# Designing a minibinder for a Streptomyces M23 metallopeptidase

The target, a Streptomyces M23 family metallopeptidase or one domain of it: MSHETAHERTTRRRAGAGAGAGAGAGAWSTLLLCLMSTLLATAWTTAPRAAPGPPAPEDPVPALGRAWPVGLRPLVVRAWEPPPTPYARGHRGVDLSAPPGSPVRAVASGRVSFAGRVAGRGVIAVDLSATGDPPLRTTYEPVRASVKKGDEVTAGTILGTLEASPSHCPTACLHWGLRRGETYLDPLSLLPPWLLRRGPSRLLSVPE

The starting binder, 74 residues long: MEKLTVKLIIYIDKKGKELSAEIQVYDEDGNIIHWEEFDDPDEGKKEFKKMVKNGEIVEEKVLKDYKIYIAEIQ

A model of the two together, with the target as the first chain:
């Protein structure tokens, strides 16, 4: 815990920009490039094996969510993208498109653990019921809260309304996060498959 | 009334070049409530200054792979 518990890493993607790309550009060159590619490949396969990826998250995120935080099936403007190394950029949440003023809803049952402002943005955190110790915590921003710390909520309970904020998106977007302790998790993992593929939003057939 | 802790993390390479930044905000109980990542560390610094313009920087560390600035805000 205090050591950043950097365990585990599972990757079978050897993108090896070195491996693949090297074969393309200088395949007929020297074996030296292959040796450099080998170094890169080992860095990718074992690189940051212990960095942030704490070993604790063998537990899957339970799909206990029963509502999107905005809309019925909002556009995911920016997906969750865990950083591949401690130095690398990532995206530790999901950005969902919605107009300013849209209702923002709790995705699952829990208790509001924070509702306040951070540098002019409204932030809400909800600790999810029956998800262990520490509990799963969802975060929602920017949201003008209509709830307060200590309130109990269920899936679909309105937490507040989406504020206009260009800091995360070119238009209004909800930044939705999920964390257990020090581990960032993909908040879409809370949603069961049937909610992710909700009917009228499917491309299969729009009744026209 | 709630006192918040804001941490700016600037990731650096071995030559000291700044690569990227992250801001983390914690509540009084030490739980994270907000975070933001920056491809351009100067944008991270700008946002940090905006968050703490009336706050007080209480800690500054330079480590092997990063610099950390910690401030408290109200």
């Amino acid at each position: 815990m205090s050591h950043e518990t950097a365990h585990e890493r599972t990757t079978r993607r050897r993108a090896g920009a070195g491996a693949g790309a090297g074969a393309g550009a200088g395949a007929w060159s020297t074996l030296l490039l292959c040796l450099m590619s080998t170094l890169l490949a080992t860095a990718w396969t074992t690189a940051p094996r212990a960095a942030p990826g704490p070993p604790a998250p063998e537990d899957p995120v339970p799909a206990l969510g029963r509502a999107w935080p905005v809309g019925l099936r909002p556009l995911v403007v920016r997906a969750w993208e865990p950083p591949p190394t401690p130095y690398a950029r990532g995206h530790r949440g999901v950005d969902l498109s919605a107009p300013p003023g849209s209702p923002v809803r709790a995705v699952a049952s829990g208790r509001v653990s924070f509702a306040g402002r951070v540098a002019g943005r409204g932030v809400i955190a909800v600790d999810l019921s029956a998800t262990g110790d520490p509990p799963l915590r969802t975060t929602y921003e920017p949201v003008r809260a209509s709830v307060k710390k200590g309130d109990e909520v269920t899936a679909g309970t309105i937490l507040g309304t989406l504020e206009a904020s260009p800091s995360h998106c070119p238009t209004a977007c909800l930044h939705w996060g999920l964390r257990r302790g020090e581990t960032y998790l993909d908040p879409l993992s809370l949603l069961p498959p049937w909610l992710l593929r909700r009917g009228p939003s499917r491309l299969l057939s729009v009744p026209e | 009334m709630e006192k918040l802790t804001v941490k700016l993390i600037i990731y650096i390479d071995k030559k000291g070049k700044e690569l990227s930044a992250e801001i983390q905000v914690y509540d009084e109980d030490g739980n994270i409530i907000h975070w933001e990542e920056f491809d351009d560390p100067d944008e991270g610094k700008k946002e940090f200054k905006k968050m703490v313009k009336n706050g007080e920087i209480v800690e500054e560390k330079v480590l092997k792979d990063y610099k950390i600035y910690i401030a408290e805000i109200q």

The target site includes a loop running from Tyr87 to Arg92, a greasy stretch around Phe114 and Val118, and positive side chains such as Arg121, Arg137, Lys149 and Arg179. All structures and binding effects here come from computation, not measurement.

Each trial makes two replacements in the best design so far and is compared with it. Replaced residues always belong to the binder, and the residues they touch to the target. The starting design has no reliably predicted pose, so its contacts are unknown.

## The binder's strands and the loop at position 27

Trial 1. What is the predicted binding outcome of asparagine in place of Ser20, in strand 2, and leucine in place of the loop residue Asp27?

Result: A reduction. The variant has no dependable pose either, so contacts cannot explain it.

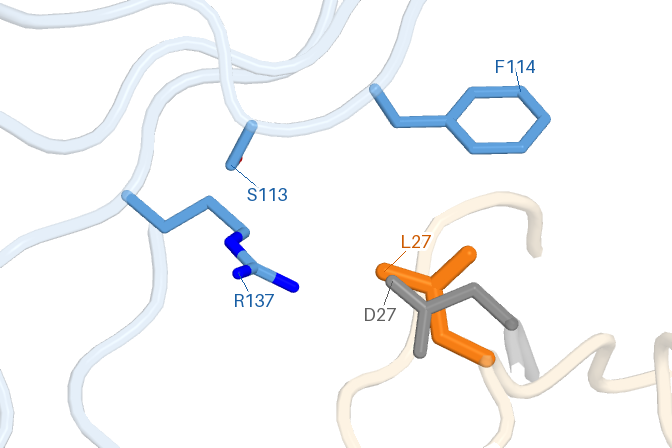
Leucine in place of Asp27, with the old side chain gray, the new one orange, and target Ser113, Phe114 and Arg137 blue. Here and below, any dashes link polar atoms that lie close in one sampled model; the text goes by what most predictions agree on, which may be fewer bonds.

Trial 2. Which word describes the predicted effect of phenylalanine in place of Tyr11, in strand 1, and valine in place of Glu36, in strand 3?

Result: Decline. Both remove polar groups, but the pose remains uncertain and the cause unclear.

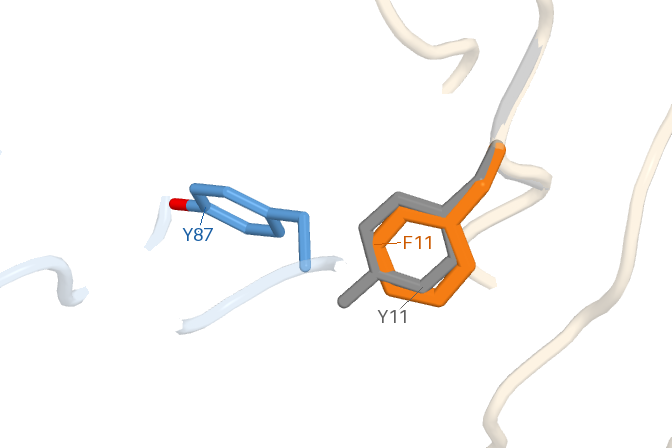
Phenylalanine in place of Tyr11, with target Tyr87.

Trial 3. How would you characterise modelled binding with arginine in place of Tyr11 and phenylalanine in place of Asp27?

Result: Impaired binding, again without a settled pose. Both variants that make position 27 greasy fare worse, perhaps because an acid better suits this arginine-rich site. The starting design stays.

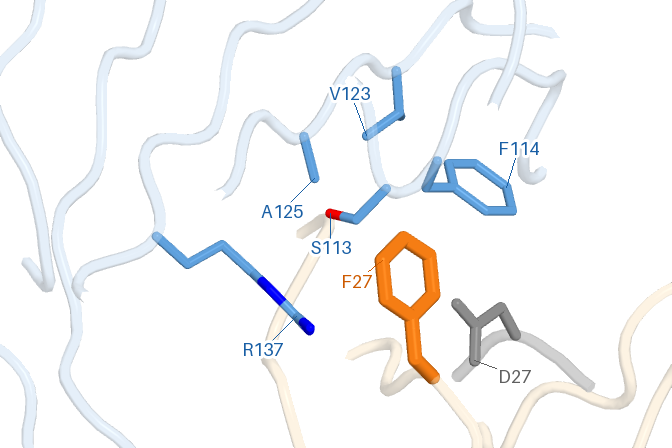
Phenylalanine in place of Asp27, with target Ser113, Phe114 and Arg137.

## Strand 3 and its partners

Trial 4. What outcome is predicted for arginine in place of Glu37, in strand 3, and threonine in place of Val58, in strand 4?

Result: An improvement, and both replacements are carried forward. A credible pose appears, in which Arg37 rests against target Pro83 and hydrogen-bonds to the backbone of Pro86 and Ala88. Thr58 makes no lasting contact. Arginine can donate hydrogen bonds to backbone carbonyls, as glutamate cannot, which may outweigh repulsion from target Arg92 nearby. The two replacements are not tested apart, however.

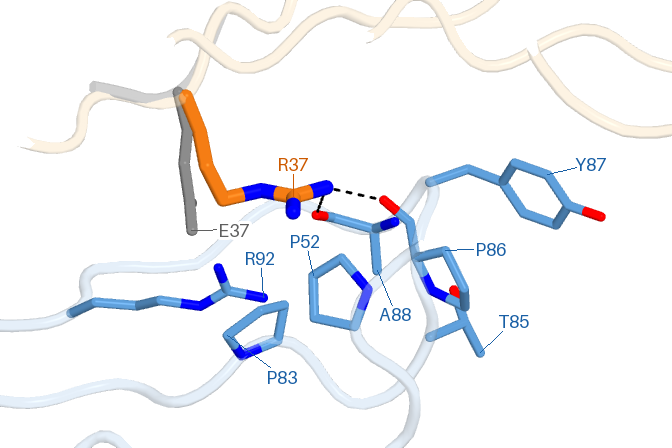
Arginine in place of Glu37, with target Pro83, Pro86, Ala88 and Arg92.

Trial 5. The binder's loop residue Glu2 lies against target Phe114. Its Trp35, in strand 3, hydrogen-bonds to the Arg92 backbone and nestles among Arg92, Thr139, Gly177, Arg179 and Tyr184. What is the computed effect of leucine in place of Glu2 and isoleucine in place of Trp35?

Result: Decline, and a steep one. The pose becomes unreliable. Isoleucine has neither a broad ring nor a side-chain hydrogen-bond donor, a plausible cause, though Leu2 may contribute.

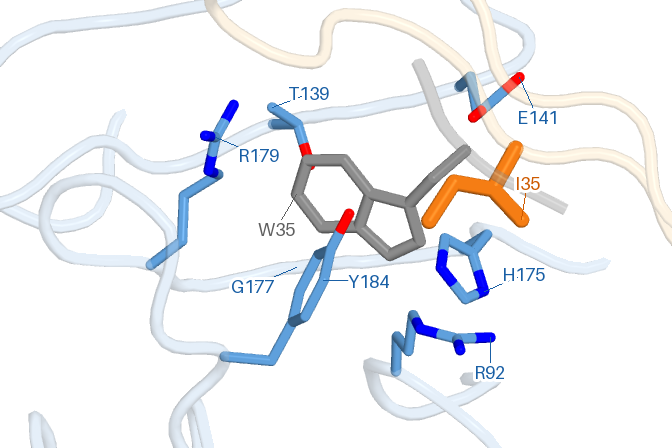
Isoleucine in place of Trp35, with target Arg92, Thr139, Arg179 and Tyr184.

Trial 6. Trp35 still holds those contacts, while Glu59, in strand 4, has no steady partner. How does predicted binding fare with phenylalanine in place of Trp35 and tryptophan in place of Glu59?

Result: Severely impaired binding, with no trustworthy pose. Phenylalanine keeps a ring but has no donor, suggesting that aromatic shape alone is insufficient. Bulky Trp59 could also be responsible.

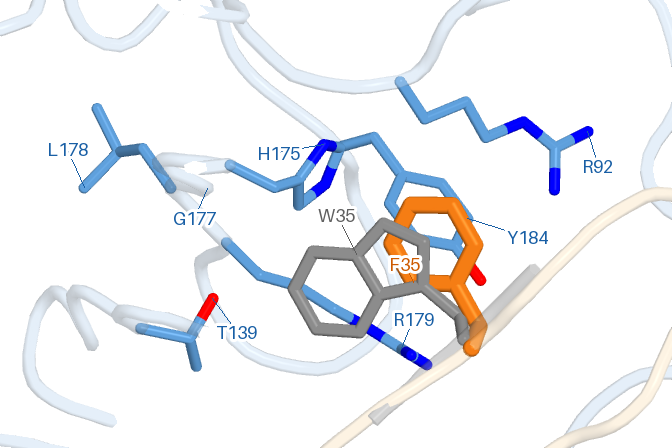
Phenylalanine in place of Trp35, with target Arg92, Arg179 and Tyr184.

Trial 7. Binder Glu36 forms a salt bridge with target Arg121, and Tyr66, in strand 5, makes no regular contact. What is the modelled outcome of threonine in place of Glu36 and arginine in place of Tyr66?

Result: No meaningful shift, so neither is kept. Neither new residue engages the target steadily. The binder moves, and its Glu47 also loses a bridge to Arg121. Meanwhile Arg37 gains a hydrogen bond to the Tyr87 backbone and escapes Arg92's like charge. These gains and losses may cancel.

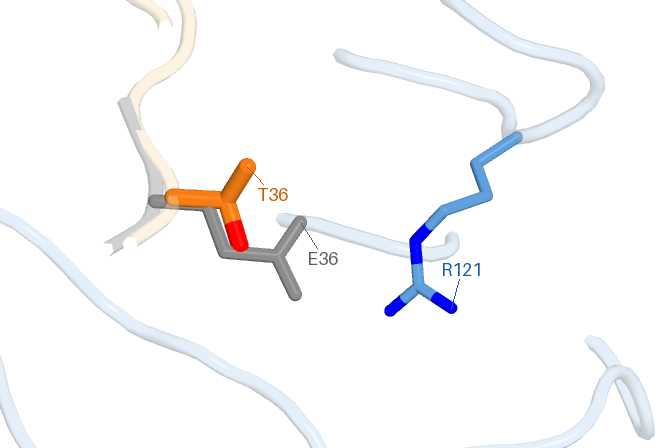
Threonine in place of Glu36, with target Arg121.

## The Phe114 face and the charged rim

Trial 8. Binder Leu4, in strand 1, sits against target Phe114, while the loop residue Ile57 has no stable contact. Which word fits the predicted effect of tyrosine in place of Leu4 and leucine in place of Ile57?

Result: Decline, by a wide margin. No clear pose survives. Tyrosine may be too large and rigid for the space beside Phe114, although Leu57 could disturb the binder itself.

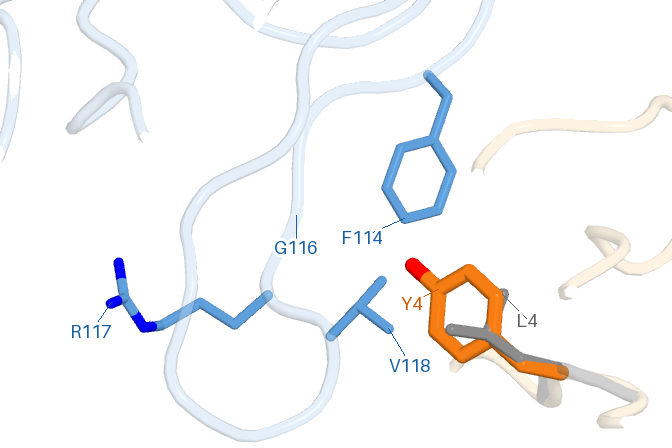
Tyrosine in place of Leu4, with target Phe114 and Val118.

Trial 9. In one binder loop, Asp29 forms a salt bridge with target Lys149 and Asn31 leans on Arg137. How would you characterise computed binding with methionine in place of Asp29 and tryptophan in place of Asn31?

Result: Greatly impaired binding, and an uncertain pose. Methionine cannot form the bridge and tryptophan adds considerable bulk, so this charged edge probably prefers small polar residues.

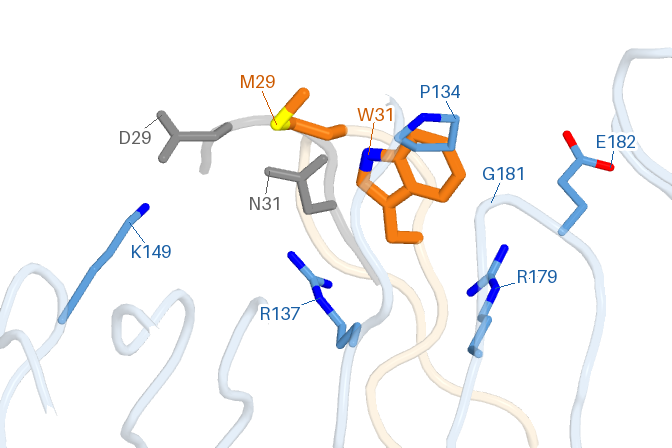
Methionine in place of Asp29 and tryptophan in place of Asn31, with target Arg137, Lys149 and Arg179.

Trial 10. Binder Leu4 touches Phe114, and Arg37 touches Pro83 and bonds to the Pro86 and Ala88 backbone, close to Arg92. What is the predicted outcome of phenylalanine in place of Leu4 and glutamate in place of Arg37?

Result: A large reduction, with the pose no longer defined. Glutamate might seem a natural neighbour for target Arg92, but it cannot supply those backbone hydrogen bonds. A second aromatic ring also fares badly at position 4, so either replacement could be the cause.

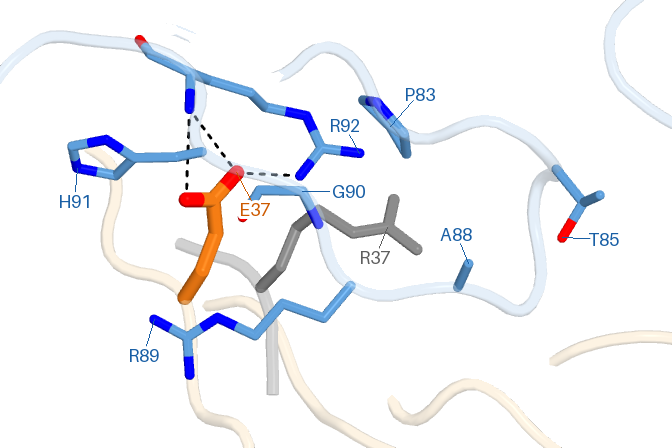
Glutamate in place of Arg37, with target Pro83, Ala88, Arg89 and Arg92.

Trial 11. Binder Val25, in strand 2, meets target Val118, and Glu47, in the helix, pairs with Arg121. What is the modelled effect of asparagine in place of Val25 and phenylalanine in place of Glu47?

Result: Decline, a sharp one, leaving no convincing pose. Trial 7 loses the Glu47 bridge without net harm, so suspicion falls on polar asparagine at a greasy contact, or on the added ring.

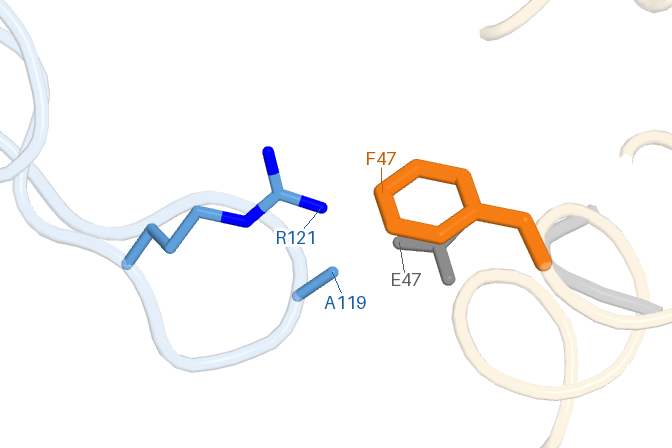
Phenylalanine in place of Glu47, with target Ala119 and Arg121.

Trial 12. Binder Glu2 rests on Phe114, and Ser20 only grazes Pro86 and Tyr87. How does predicted binding respond to aspartate in place of both Glu2 and Ser20?

Result: Impaired binding, and the pose is in doubt. The shorter acid may not reach Phe114, or Asp20 may sit poorly beside the target loop's carbonyls.

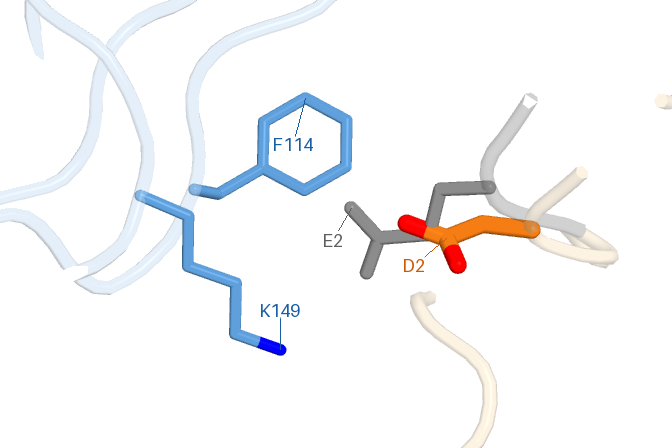
Aspartate in place of Glu2, with target Phe114 and Lys149.

Trial 13. With Glu2 against Phe114 and Tyr66 lacking a steady partner, what is the computed outcome of arginine in place of Glu2 and phenylalanine in place of Tyr66?

Result: A reduction, with no firm pose. Leucine, aspartate and arginine at position 2 all appear in poorer variants. Glutamate's length and charge may both matter, though none of these changes is tested alone.

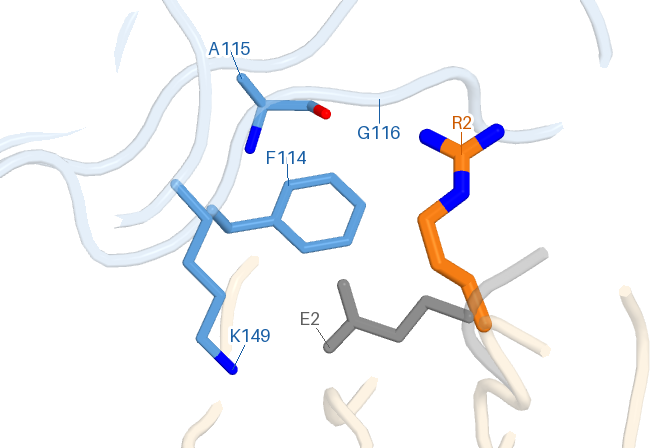
Arginine in place of Glu2, with target Phe114 and Lys149.

## Around Arg92 and Tyr87

Trial 14. Binder Trp35 bonds to the Arg92 backbone and touches Arg92, Thr139, Gly177, Arg179 and Tyr184, while Tyr66 has no consistent contact. Which word describes the predicted effect of tyrosine in place of Trp35 and arginine in place of Tyr66?

Result: Improvement, and both are carried forward. Tyr35 keeps the backbone hydrogen bond and lies against target His7, Arg92 and Tyr184. Arg66 has no steady contact here. As the binder shifts, Arg37 gains a bond to the Tyr87 backbone, settles against Ala88, and trades its like-charged neighbour Arg92 for Arg89.

Tyrosine and tryptophan each combine a ring with a donor, which may be why they suit position 35 better than isoleucine or phenylalanine. Arg66 also appears in the neutral trial 7, which points toward Tyr35 without proving its role.

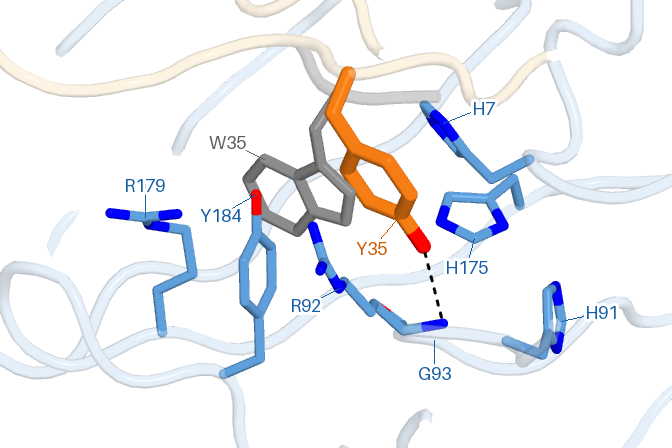
Tyrosine in place of Trp35, with target His7, Arg92 and Tyr184.

Trial 15. Binder Tyr11 presses against target Pro86 and Tyr87, while Leu63, in strand 4, has no regular partner. How would you characterise modelled binding with valine in place of Tyr11 and tyrosine in place of Leu63?

Result: Greatly improved binding, and both are kept. Val11 still touches Tyr87, and the pose adjusts so that binder Ile9 and Glu22 reach that ring too. Arg37 gives up its bond to the Ala88 backbone.

A small side chain may make room for Tyr87 to settle against the binder's sheet, room that the larger phenylalanine and arginine tried earlier would not offer. Tyr63 makes no steady contact but could help indirectly.

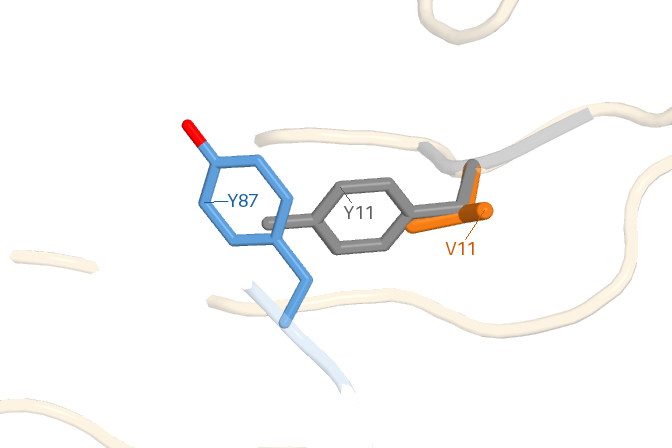
Valine in place of Tyr11, with target Tyr87.

Trial 16. Binder Ser20 just brushes Tyr87, and the loop residue Lys64 has no lasting contact. What outcome is predicted for arginine in place of Ser20 and proline in place of Lys64?

Result: A reduction. Arg20 hydrogen-bonds to the Tyr87 backbone, but Arg37 loses its own bond there and its contact with Ala88. The two arginines may compete for the same stretch of loop. Pro64 stays out of steady contact, though it could strain the binder's backbone.

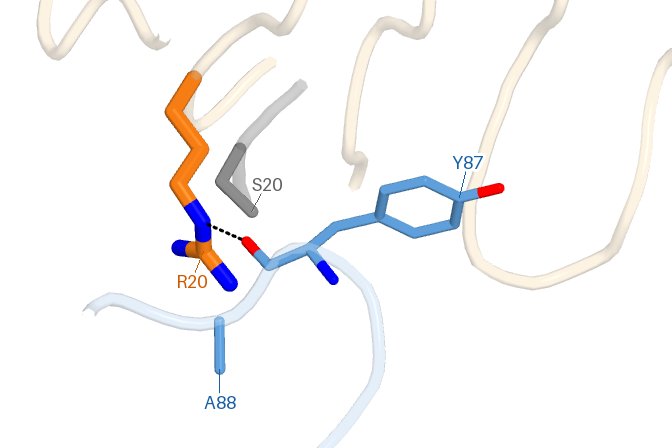
Arginine in place of Ser20, with target Tyr87 and Ala88.

Trial 17. The binder's loop residue Ile32 lies against target Arg179 and hydrogen-bonds to it through its own backbone. Arg37 bonds to the Tyr87 backbone and touches Ala88 and the like-charged Arg89. What is the computed effect of glutamate in place of Ile32 and asparagine in place of Arg37?

Result: Decline. Glu32 keeps the old contacts and adds a salt bridge to Arg179 and a hydrogen bond to Tyr184. Asn37, however, only skims the target loop. The pose shifts, bringing binder Asp27 against Phe114 and separating Val11 from Tyr87. Asparagine is probably too short to hold the loop, and the new bonds apparently do not compensate.

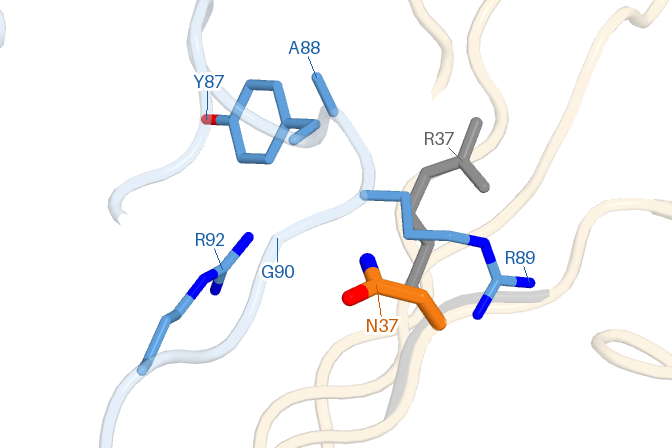
Asparagine in place of Arg37, with target Tyr87, Ala88, Arg89 and Arg92.

## What this target wants from a binder

The best design overall comes from trial 15: MEKLTVKLIIVIDKKGKELSAEIQVYDEDGNIIHYERFDDPDEGKKEFKKMVKNGEITEEKVYKDRKIYIAEIQ

It carries Val11, Tyr35, Arg37, Thr58, Tyr63 and Arg66. Its interface is confidently modelled, and it is predicted to bind far better than the start.

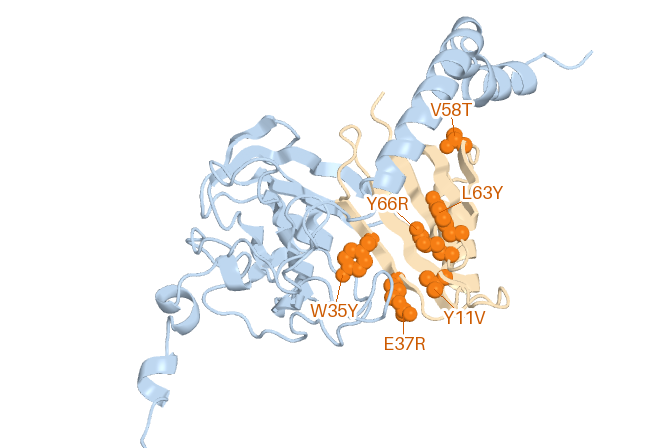
The final complex, with the target pale blue, the binder pale orange, and side chains that differ from the start as orange spheres.

The predictions favor a firm hold on the target loop from Tyr87 to Arg92. That means a long donor, arginine, at binder position 37 and a ring with a donor, preferably tyrosine, at 35. A small greasy residue suits position 11, where it joins Ile9, Glu22 and, in the final model, Arg66 around target Tyr87.

On the target's greasy face, the model places binder Leu4 and Ile33 against Phe114, Val25 against Val118, and Met51 against Ala119. Binder His34 touches Val118 and Arg121 and hydrogen-bonds to Glu141, while the Ile32 backbone bonds to Arg179. Acids answer the target's positive charges: Glu22 pairs with Arg92, Asp27 with Arg137, Asp29 with Lys149, and Asp39 with Arg89.

The predictions disfavor aromatic rings at position 4, side chains without a donor at 35, glutamate or asparagine at 37, greasy residues at 27, 29 and 31, and the replacements tried for Glu2, Ser20 and Val25. Because the replacements come in pairs, each preference is an inference. A new bond is also worth weighing against the contacts lost elsewhere, especially around Tyr87.